# Fitting an antibody Fv to a bacterial GTP-binding protein

Target, a bacterial GTP-binding protein: MHIDDHSLCNDFPQQRELILRLINGNEEFARIAEAYTRIDIEIHALEVDESPIGDDSMHQLKHQRSLLKDGLYERMMAAE

Starting Fv: VH: EVQLQQSGAELVKAGASVKLSCPASGLSFKYFPFHWVKQRPEQGLEWIGRIFPLFNIIKFDPKFQGKATITADTSSNTAYLQLSSLTSEDTAVYYCAREQFLSAAYWGQGTTLTVSS VL: DIQMTQSSSSFSVSLGDRVTITCKATEDIFFFLAWYQQKPGSAPRLLISGASRLHTGVPSRFSGSGSGKDYTLSITSLQTEDVATYYCQQTYSTPNTFGGGTKLEIK

Co-folded model of the target and the binder:
């Protein structure tokens, strides 16, 4: 998966090198980054798909994405 | 609506290989992962692996690496599971499922594989 | 690997009961938790995604809750068609492991 294309590097453009280093060197960070990317791709697919979902379901997905993003950010700050 | 029409039952000799298919109807095949799940008779569900067709990224439970090969064909909207070096432990029902809401939202009917000695 | 433990392999229940099935993960899974129902001879059916999202077409007597490592599926006013085996699955990290299953049986 090309992480540059969509999710984490887009959200933290100034920390691209740190993100790539952490993904390659920290298994926990890599798991969170993968989960974040997976949910972000699904949110985009659901937003453009012919199968629209309710606002509550989309809100729950975005909440989960935010929890993962916060977890990634905390770990990035700790590694600086 | 997404529907998964799995291939029919298989009776195969030990040592051989088999390739199970999971054609999917509906839109957006490449944007959602497809999972394969094993269930031996009267036992629980066992995750084999998944493929994300958009990126061709495949993940397996380590105990199936070398045993299972997962592929997808976006031109035919079909996911595949190949099992090699079959033994009696591979006798099971094999389900394919398409992910939505980060869960297996759509399930095929299952393919029964029987491995004879 | 993240392991999922369902606390009971079976429950004896009565029609109309409130039933609660629990599932514990060995690590935090950030609400990446699904619940499935399976009847003999049939494929599993998704009931709950994201720990608490009721899947389309699932009766409102089903609900899910939990956070961190601890998640629950609740069924209020149990019906005869709810007699089945219930599985949790974490979908946070591969392998996306299932719990061992909890079978509901009528007393």
């Amino acid at each position: 998966m090309h992480i540059d294309d969509h999710s984490l590097c887009n959200d933290f453009p100034q920390q691209r090198e740190l993100i790539l280093r952490l993904i390659n060197g920290n298994e926990e960070f890599a798991r969170i980054a993968e989960a974040y990317t997976r949910i972000d791709i699904e949110i985009h697919a659901l937003e453009v798909d012919e199968s629209p979902i309710g606002d509550d379901s989309m809100h729950q997905l975005k909440h989960q994405r935010s929890l993962l993003k916060d977890g990634l950010y905390e770990r990035m700050m700790a590694a600086e | 609506e997404v529907q998964l029409q799995q291939s029919g039952a298989e009776l195969v000799k030990a040592g051989a290989s088999v390739k199970l298919s999971c054609p999917a109807s509906g839109l957006s095949f490449k944007y959602f992962p497809f999972h394969w799940v094993k269930q031996r008779p009267e036992q629980g569900l066992e995750w084999i692996g998944r493929i994300f067709p958009l990126f061709n990224i495949i993940k397996f439970d380590p105990k199936f690496q070398g045993k299972a090969t997962i592929t997808a064909d976006t031109s035919s909207n079909t996911a595949y599971l190949q099992l090699s070096s079959l033994t009696s432990e591979d006798t099971a029902v094999y389900y394919c499922a398409r992910e939505q809401f980060l869960s297996a939202a759509y399930w095929g009917q299952g393919t029964t594989l029987t491995v004879s000695s | 690997d993240i392991q999922m433990t369902q606390s009971s392999s079976s429950f004896s229940v009565s029609l109309g009961d409130r039933v609660t099935i629990t599932c514990k993960a060995t690590e935090d899974i950030f609400f990446f938790l699904a619940w499935y129902q399976q009847k003999p001879g049939s494929a599993p059916r998704l009931l709950i995604s994201g720990a608490s999202r009721l899947h389309t077409g699932v009766p409102s007597r089903f609900s899910g809750s939990g956070s961190g490592k601890d998640y629950t599926l609740s069924i209020t006013s149990l019906q005869t068609e709810d007699v089945a085996t219930y599985y949790c699955q974490q979908t946070y990290s591969t392998p996306n492991t299932f719990g061992g299953g909890t079978k509901l049986e009528i007393k």

The site was mostly helical. One stretch of the target mixed charged E34, R38 and E42 with nonpolar A35, I39, I41, A45 and L46, leading into a loop at D49. Another ran from S57 to L68.

Antibody residues carry a VH or VL prefix and are numbered sequentially along each chain; unprefixed residues belong to the target. Each variant was made from the parent, the best design so far. Structures and binding effects alike were computed, not measured, and may be mistaken.

## The aromatic contacts across the helices

The first variant combined VH F101->V and VL F32->D. VH F101 had touched L46, I53, S57 and L61, with a backbone hydrogen bond to E42, while VL F32 lay against A35 and L68. Predicted binding was far weaker. No reliable pose emerged, though shrinking one ring to valine and putting a charge beside nonpolar residues could both have hurt.

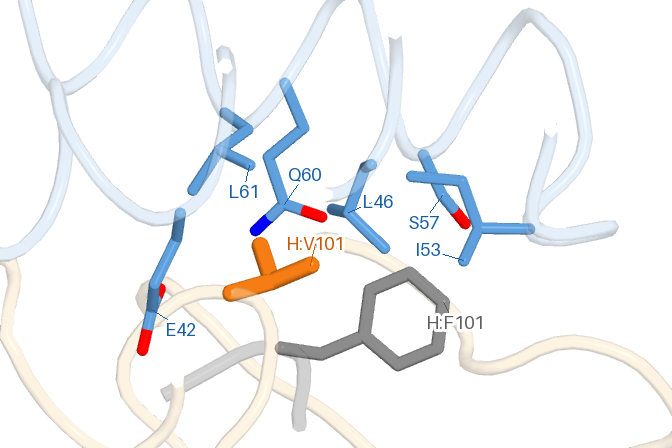
VH F101->V near E42, L46, I53 and L61, with the old side chain gray, the new orange and target residues blue. In every panel, a dashed line is a polar contact in that particular model; the description keeps to bonds found in a majority of the models.

Next came VH F55->L, VL F32->Y and VL Y92->F, replacing rings that touched M1 and I41, A35 and L68, and I32 and A35, respectively. Predicted binding barely changed, and the parent stayed. VL Y32 hydrogen-bonded to the A35 backbone and VL F92 added R31, while VH L55 only grazed the target. Gains and losses may have cancelled.

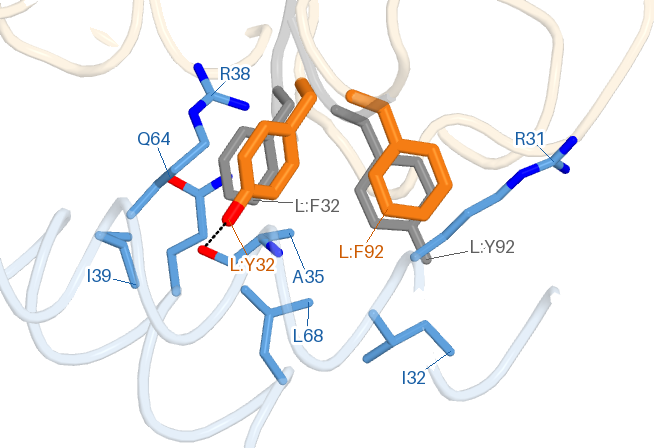
VL F32->Y and VL Y92->F among R31, I32, A35 and L68.

VH F52->W enlarged a ring resting on I41, and VL E27->Q neutralized a salt-bridge partner of R31. Predicted binding was stronger, making this the parent. The pose shifted: VH W52 covered T37, R38 and I41, and VH Y31 and VH L54 also reached I41. Since VL Q27 made no steady contact, broader packing around the indole was the likelier cause.

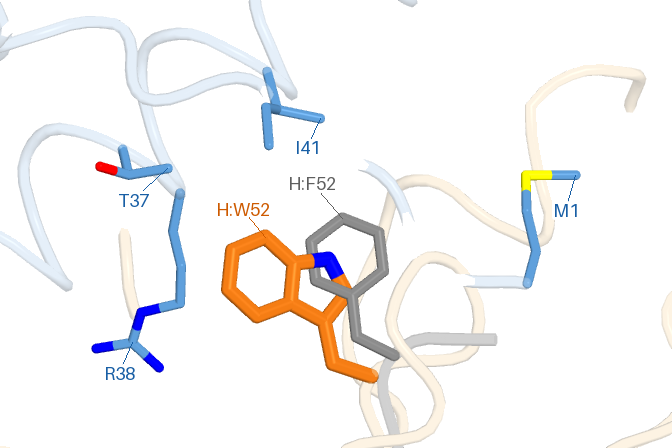
VH F52->W beside T37, R38 and I41.

The next variant carried VH I57->E, VH F101->Y and VL Q27->E. Of the old residues, only VH F101 made steady contacts, with E42, S57, Q60 and L61. Predicted binding was about level, so none was kept. The R31 salt bridge returned, perhaps offset by VH E57 approaching the like-charged E34 and by a shifted pose with less packing on T37 and I41.

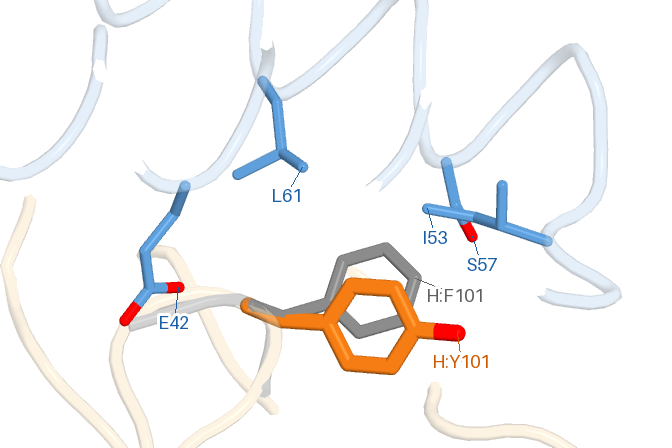
VH F101->Y near E42, I53, S57 and L61, with the old binder laid onto the new pose.

## Around R38, Q60 and D49

VH P33->I replaced a proline that grazed R38, and VL R53->T shortened a residue hydrogen-bonded to Q60. Predicted binding became far stronger, and both were carried forward. VH I33 packed against R38, while VL T53 touched Q60 without the bond. Nonpolar cover for the long R38 side chain plausibly helped, but neither mutation was tested alone.

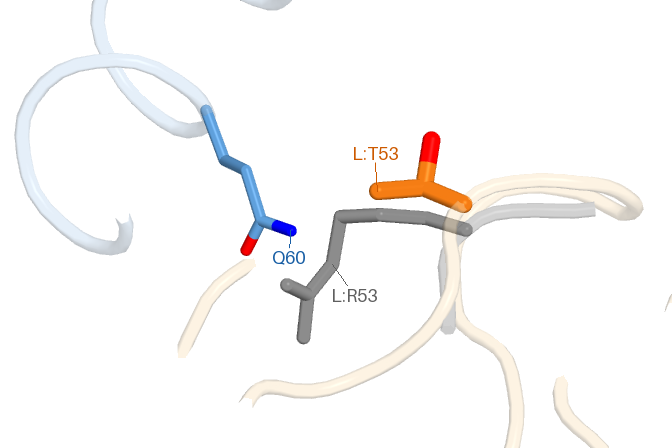
VL R53->T beside Q60.

VH S28->N altered a hydrogen-bond partner of D49, and VH F55->L replaced a ring lying on I3 and I41. The pair weakened predicted binding. VH N28 touched A45 instead, and VH L55 kept only I3. Other variants tolerated changes at each position, so the cost may have come from asparagine itself or from the combination.

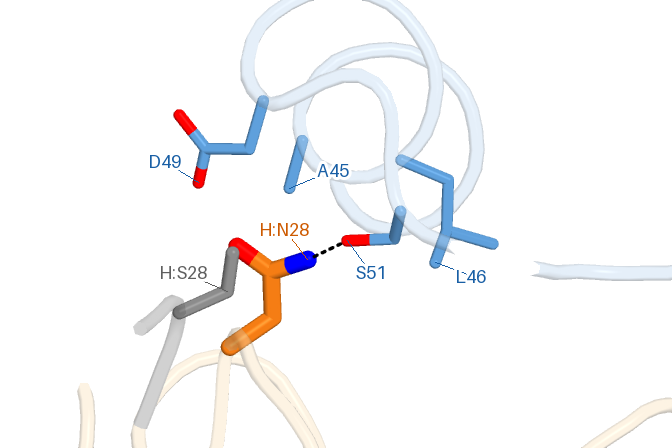
VH S28->N near A45, L46 and D49.

## The surface from A35 to A45

VH F55->Y, VH L102->Q and VL L54->E came together. VH F55 had covered I3 and I41, VH L102 sat against A35, R38 and I39, and the VL L54 backbone bonded to Q60. The result was far weaker predicted binding. The backbone bond survived, but VH Y55 lost I41 and VH Q102 retained only A35. A polar amide probably suited this largely nonpolar patch poorly.

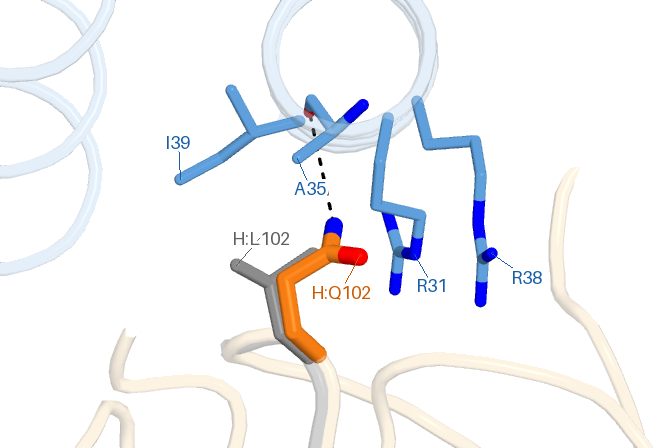
VH L102->Q beside A35, R38 and I39.

VH L102->Y changed the same leucine, alongside VH Y31->R at a ring touching I41 and A45. Predicted binding was much weaker than the parent's. VH Y102 kept the leucine's partners and bonded to the A35 backbone, so its contacts did not explain the drop. VH R31 lost I41 and VH S28 lost D49, which may have contributed.

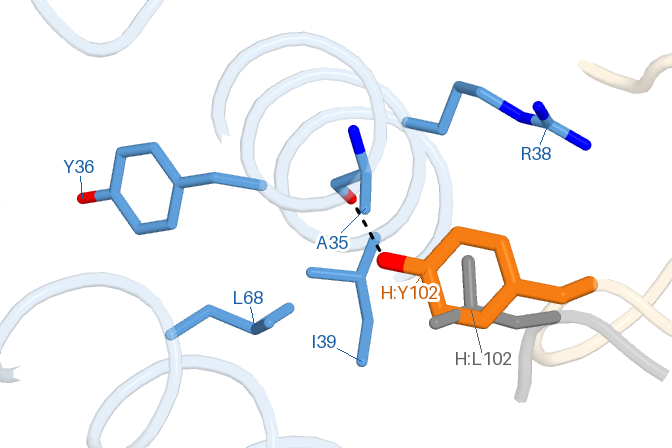
VH L102->Y near A35, R38, I39 and L68.

VH W52->F shrank the ring spanning I3, T37, R38 and I41. With it came VL F32->Y, at a contact with I32, A35 and L68, and VL Y92->I, at one with R31. This variant was predicted to bind far more weakly. VH F52 lost T37 and R38, VL Y32 only skimmed its partners, and VL I92 kept R31. Looser packing by both chains was the likely reason.

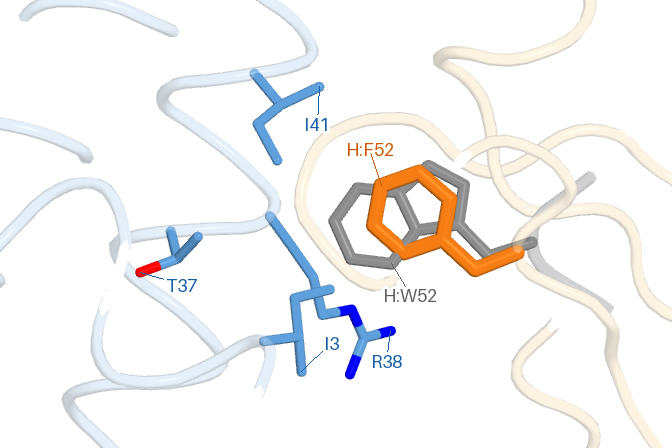
VH W52->F against I3, T37, R38 and I41.

VH L54->F, VL L54->M and VL T91->V changed residues that respectively grazed I41, bonded to Q60 through the backbone, and grazed R38. Predicted binding held steady, and the parent remained. None of the replacements made firm contact, suggesting that these side chains contributed little.

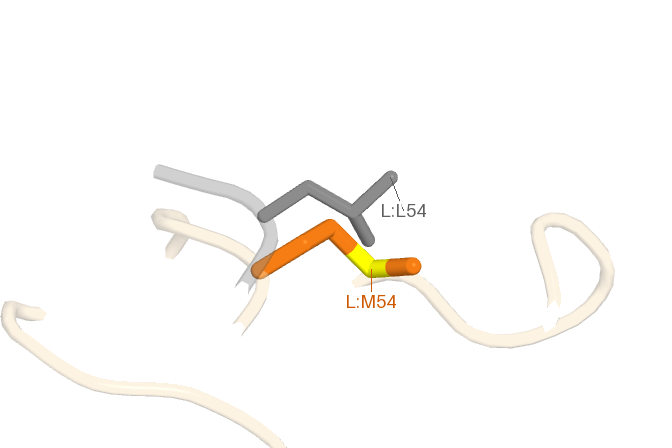
VL L54->M, with no target residue close enough to draw.

VH F32->N removed a ring from E42 and L46, while VH L102->P replaced the leucine on A35, R38 and I39. Together they made predicted binding far weaker. VH N32 had no steady contact, VH P102 merely brushed R38, and VH F101 left Q60 and L61 for the leucine's patch. Proline restricts the backbone and may have reshaped CDR-H3.

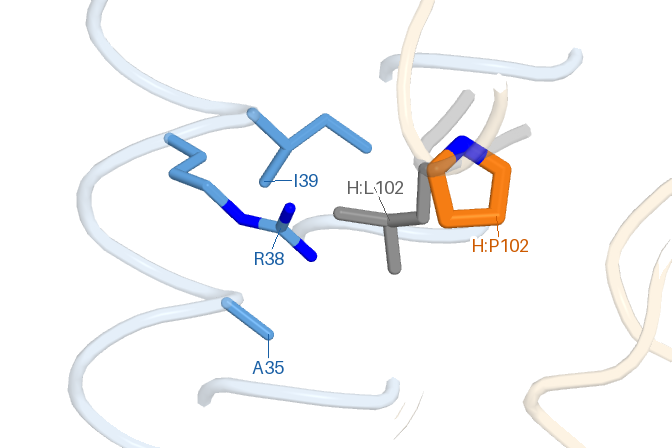
VH L102->P beside A35, R38 and I39.

## Along the helix from E28 to E42

VH I33->L and VL F30->Y altered residues packed against R38 and E28, respectively. There was no clear change in predicted binding, and neither was kept. VH L33 still touched R38, suggesting that either aliphatic residue could serve. VL Y30 added a hydrogen bond to E28, but such bonds compete with water and often gain little.

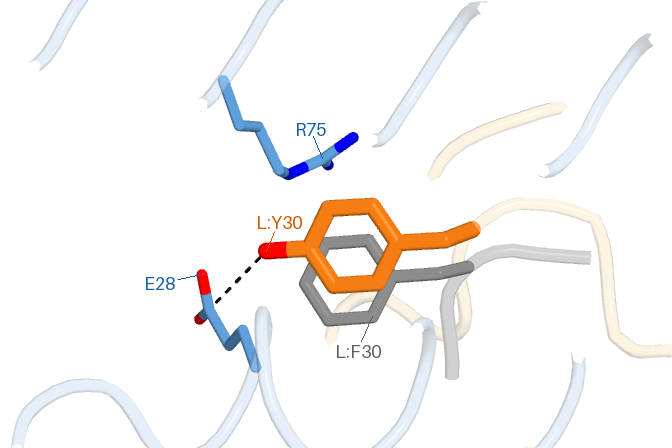
VL F30->Y near E28 and R75.

VH W52->F, at the contact with I3, T37, R38 and I41, was then paired with VL S93->G, at a contact with R31. Predicted binding weakened. VH F52 missed T37, VL G93 scarcely reached R31, and VH L102 lost R38. This again suggested a preference for the larger ring, although glycine could have shared the cost.

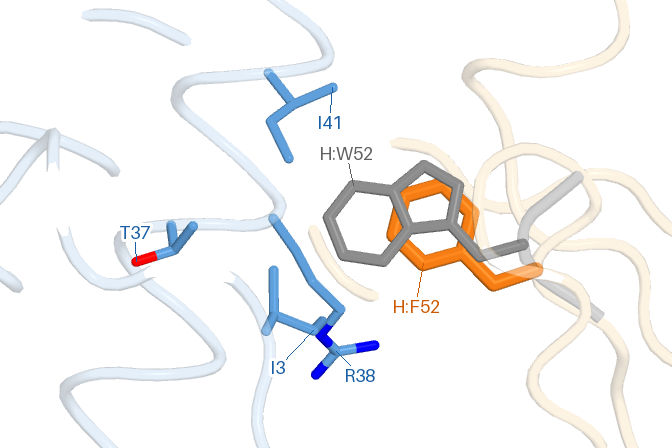
VH W52->F with I3, T37, R38 and I41.

VH Y31->L replaced the ring on I41 and A45, and VH Q100->N shortened a residue lying against E42. Weaker predicted binding followed. Both kept their partners, and VH N100 even hydrogen-bonded to E42. The cost may have been indirect, since VH S28 lost D49 and VH F32 lost E42.

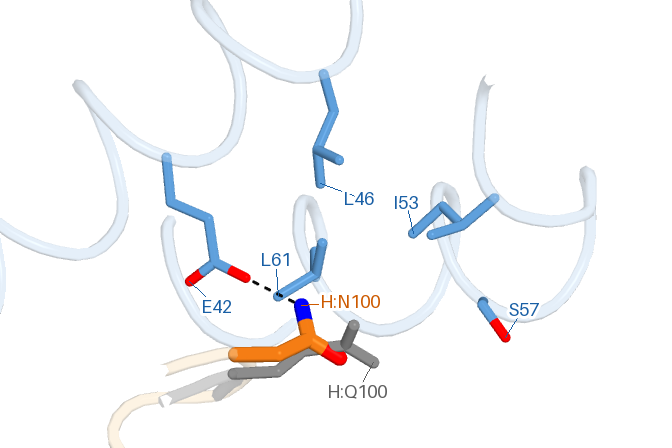
VH Q100->N near E42 and L46.

## The flanks at R31, D49 and L68

Three aromatics entered with VH L54->Y, VL L54->Y and VL S93->F, where the old residues grazed I41, bonded to Q60 and touched R31, respectively. Predicted binding was essentially unchanged, leaving the parent in place. VL F93 still touched R31 and neither tyrosine made firm contact, so the added bulk apparently found little new surface.

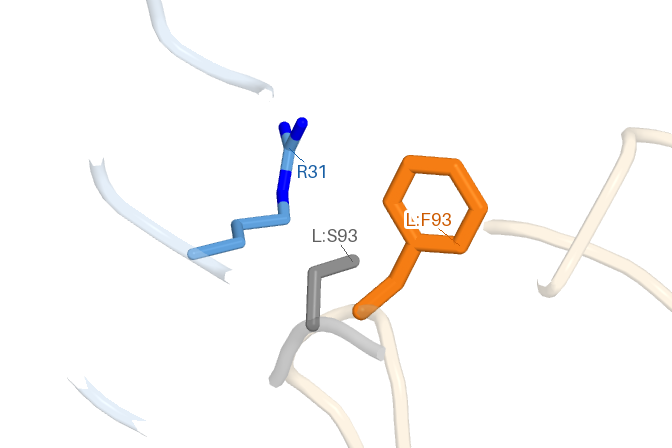
VL S93->F beside R31.

VH S28->G removed the hydroxyl bonded to D49, and VH F32->H changed the ring on E42 and L46. The variant roughly matched the parent in predicted binding and was set aside. Both new residues only brushed their partners, suggesting that the old contacts were dispensable here.

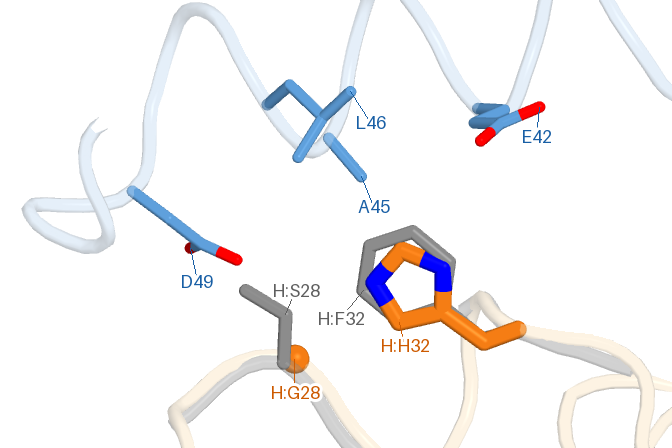
VH F32->H and VH S28->G near E42, L46 and D49.

VH F32->Y changed that same ring, together with VH I57->E, at a contact with I3, and VL F32->I, at one with I32, A35 and L68. Predicted binding strengthened, and all three were kept. VH Y32 packed against A45 and L46 and hydrogen-bonded to D49. VL I32 made only light contact, but VL F30 moved onto I32 and L68, and VL F31 reached L67. VH E57 kept I3 while approaching the like-charged E34. The new bond or the CDR-L1 repacking could have explained the gain.

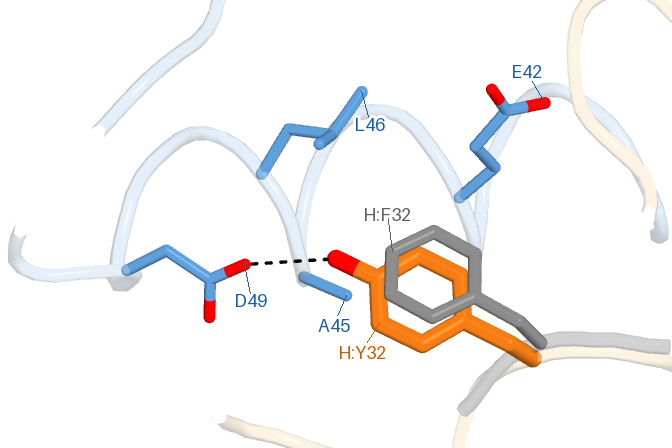
VH F32->Y among E42, A45, L46 and D49.

## The whole interface

That last variant was the overall best, with far stronger predicted binding than the start. It carried VH F32->Y, VH P33->I, VH F52->W, VH I57->E, VL E27->Q, VL F32->I and VL R53->T.

Final Fv: VH: EVQLQQSGAELVKAGASVKLSCPASGLSFKYYIFHWVKQRPEQGLEWIGRIWPLFNEIKFDPKFQGKATITADTSSNTAYLQLSSLTSEDTAVYYCAREQFLSAAYWGQGTTLTVSS VL: DIQMTQSSSSFSVSLGDRVTITCKATQDIFFILAWYQQKPGSAPRLLISGASTLHTGVPSRFSGSGSGKDYTLSITSLQTEDVATYYCQQTYSTPNTFGGGTKLEIK

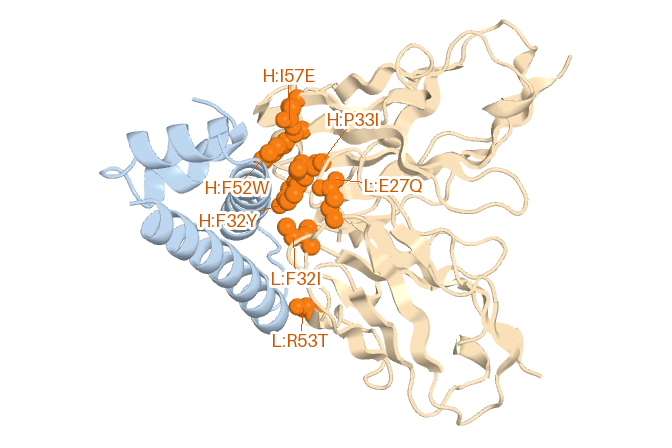
The final complex, with the target pale blue, the binder pale orange and side chains that differ from the start as orange spheres.

Mutations always came in groups, so preferences at single positions remained inferences. The predictions favored enclosing R38 with tryptophan at VH 52, isoleucine or leucine at VH 33 and leucine at VH 102, around a salt bridge from the never-mutated VH E99. They also favored aromatics at VH 31, over I41 and A45, and at VH 101, near S57 and L61. On the flanks, they favored tyrosine at VH 32 reaching D49, threonine at VL 53 beside Q60, and nonpolar CDR-L1 residues facing L67 and L68.

The predictions argued against glutamine, tyrosine or proline at VH 102, a smaller ring at VH 52, loss of the ring at VH 31, and valine at VH 101 paired with aspartate at VL 32. Extra bulk at position 54 of either chain brought no predicted benefit.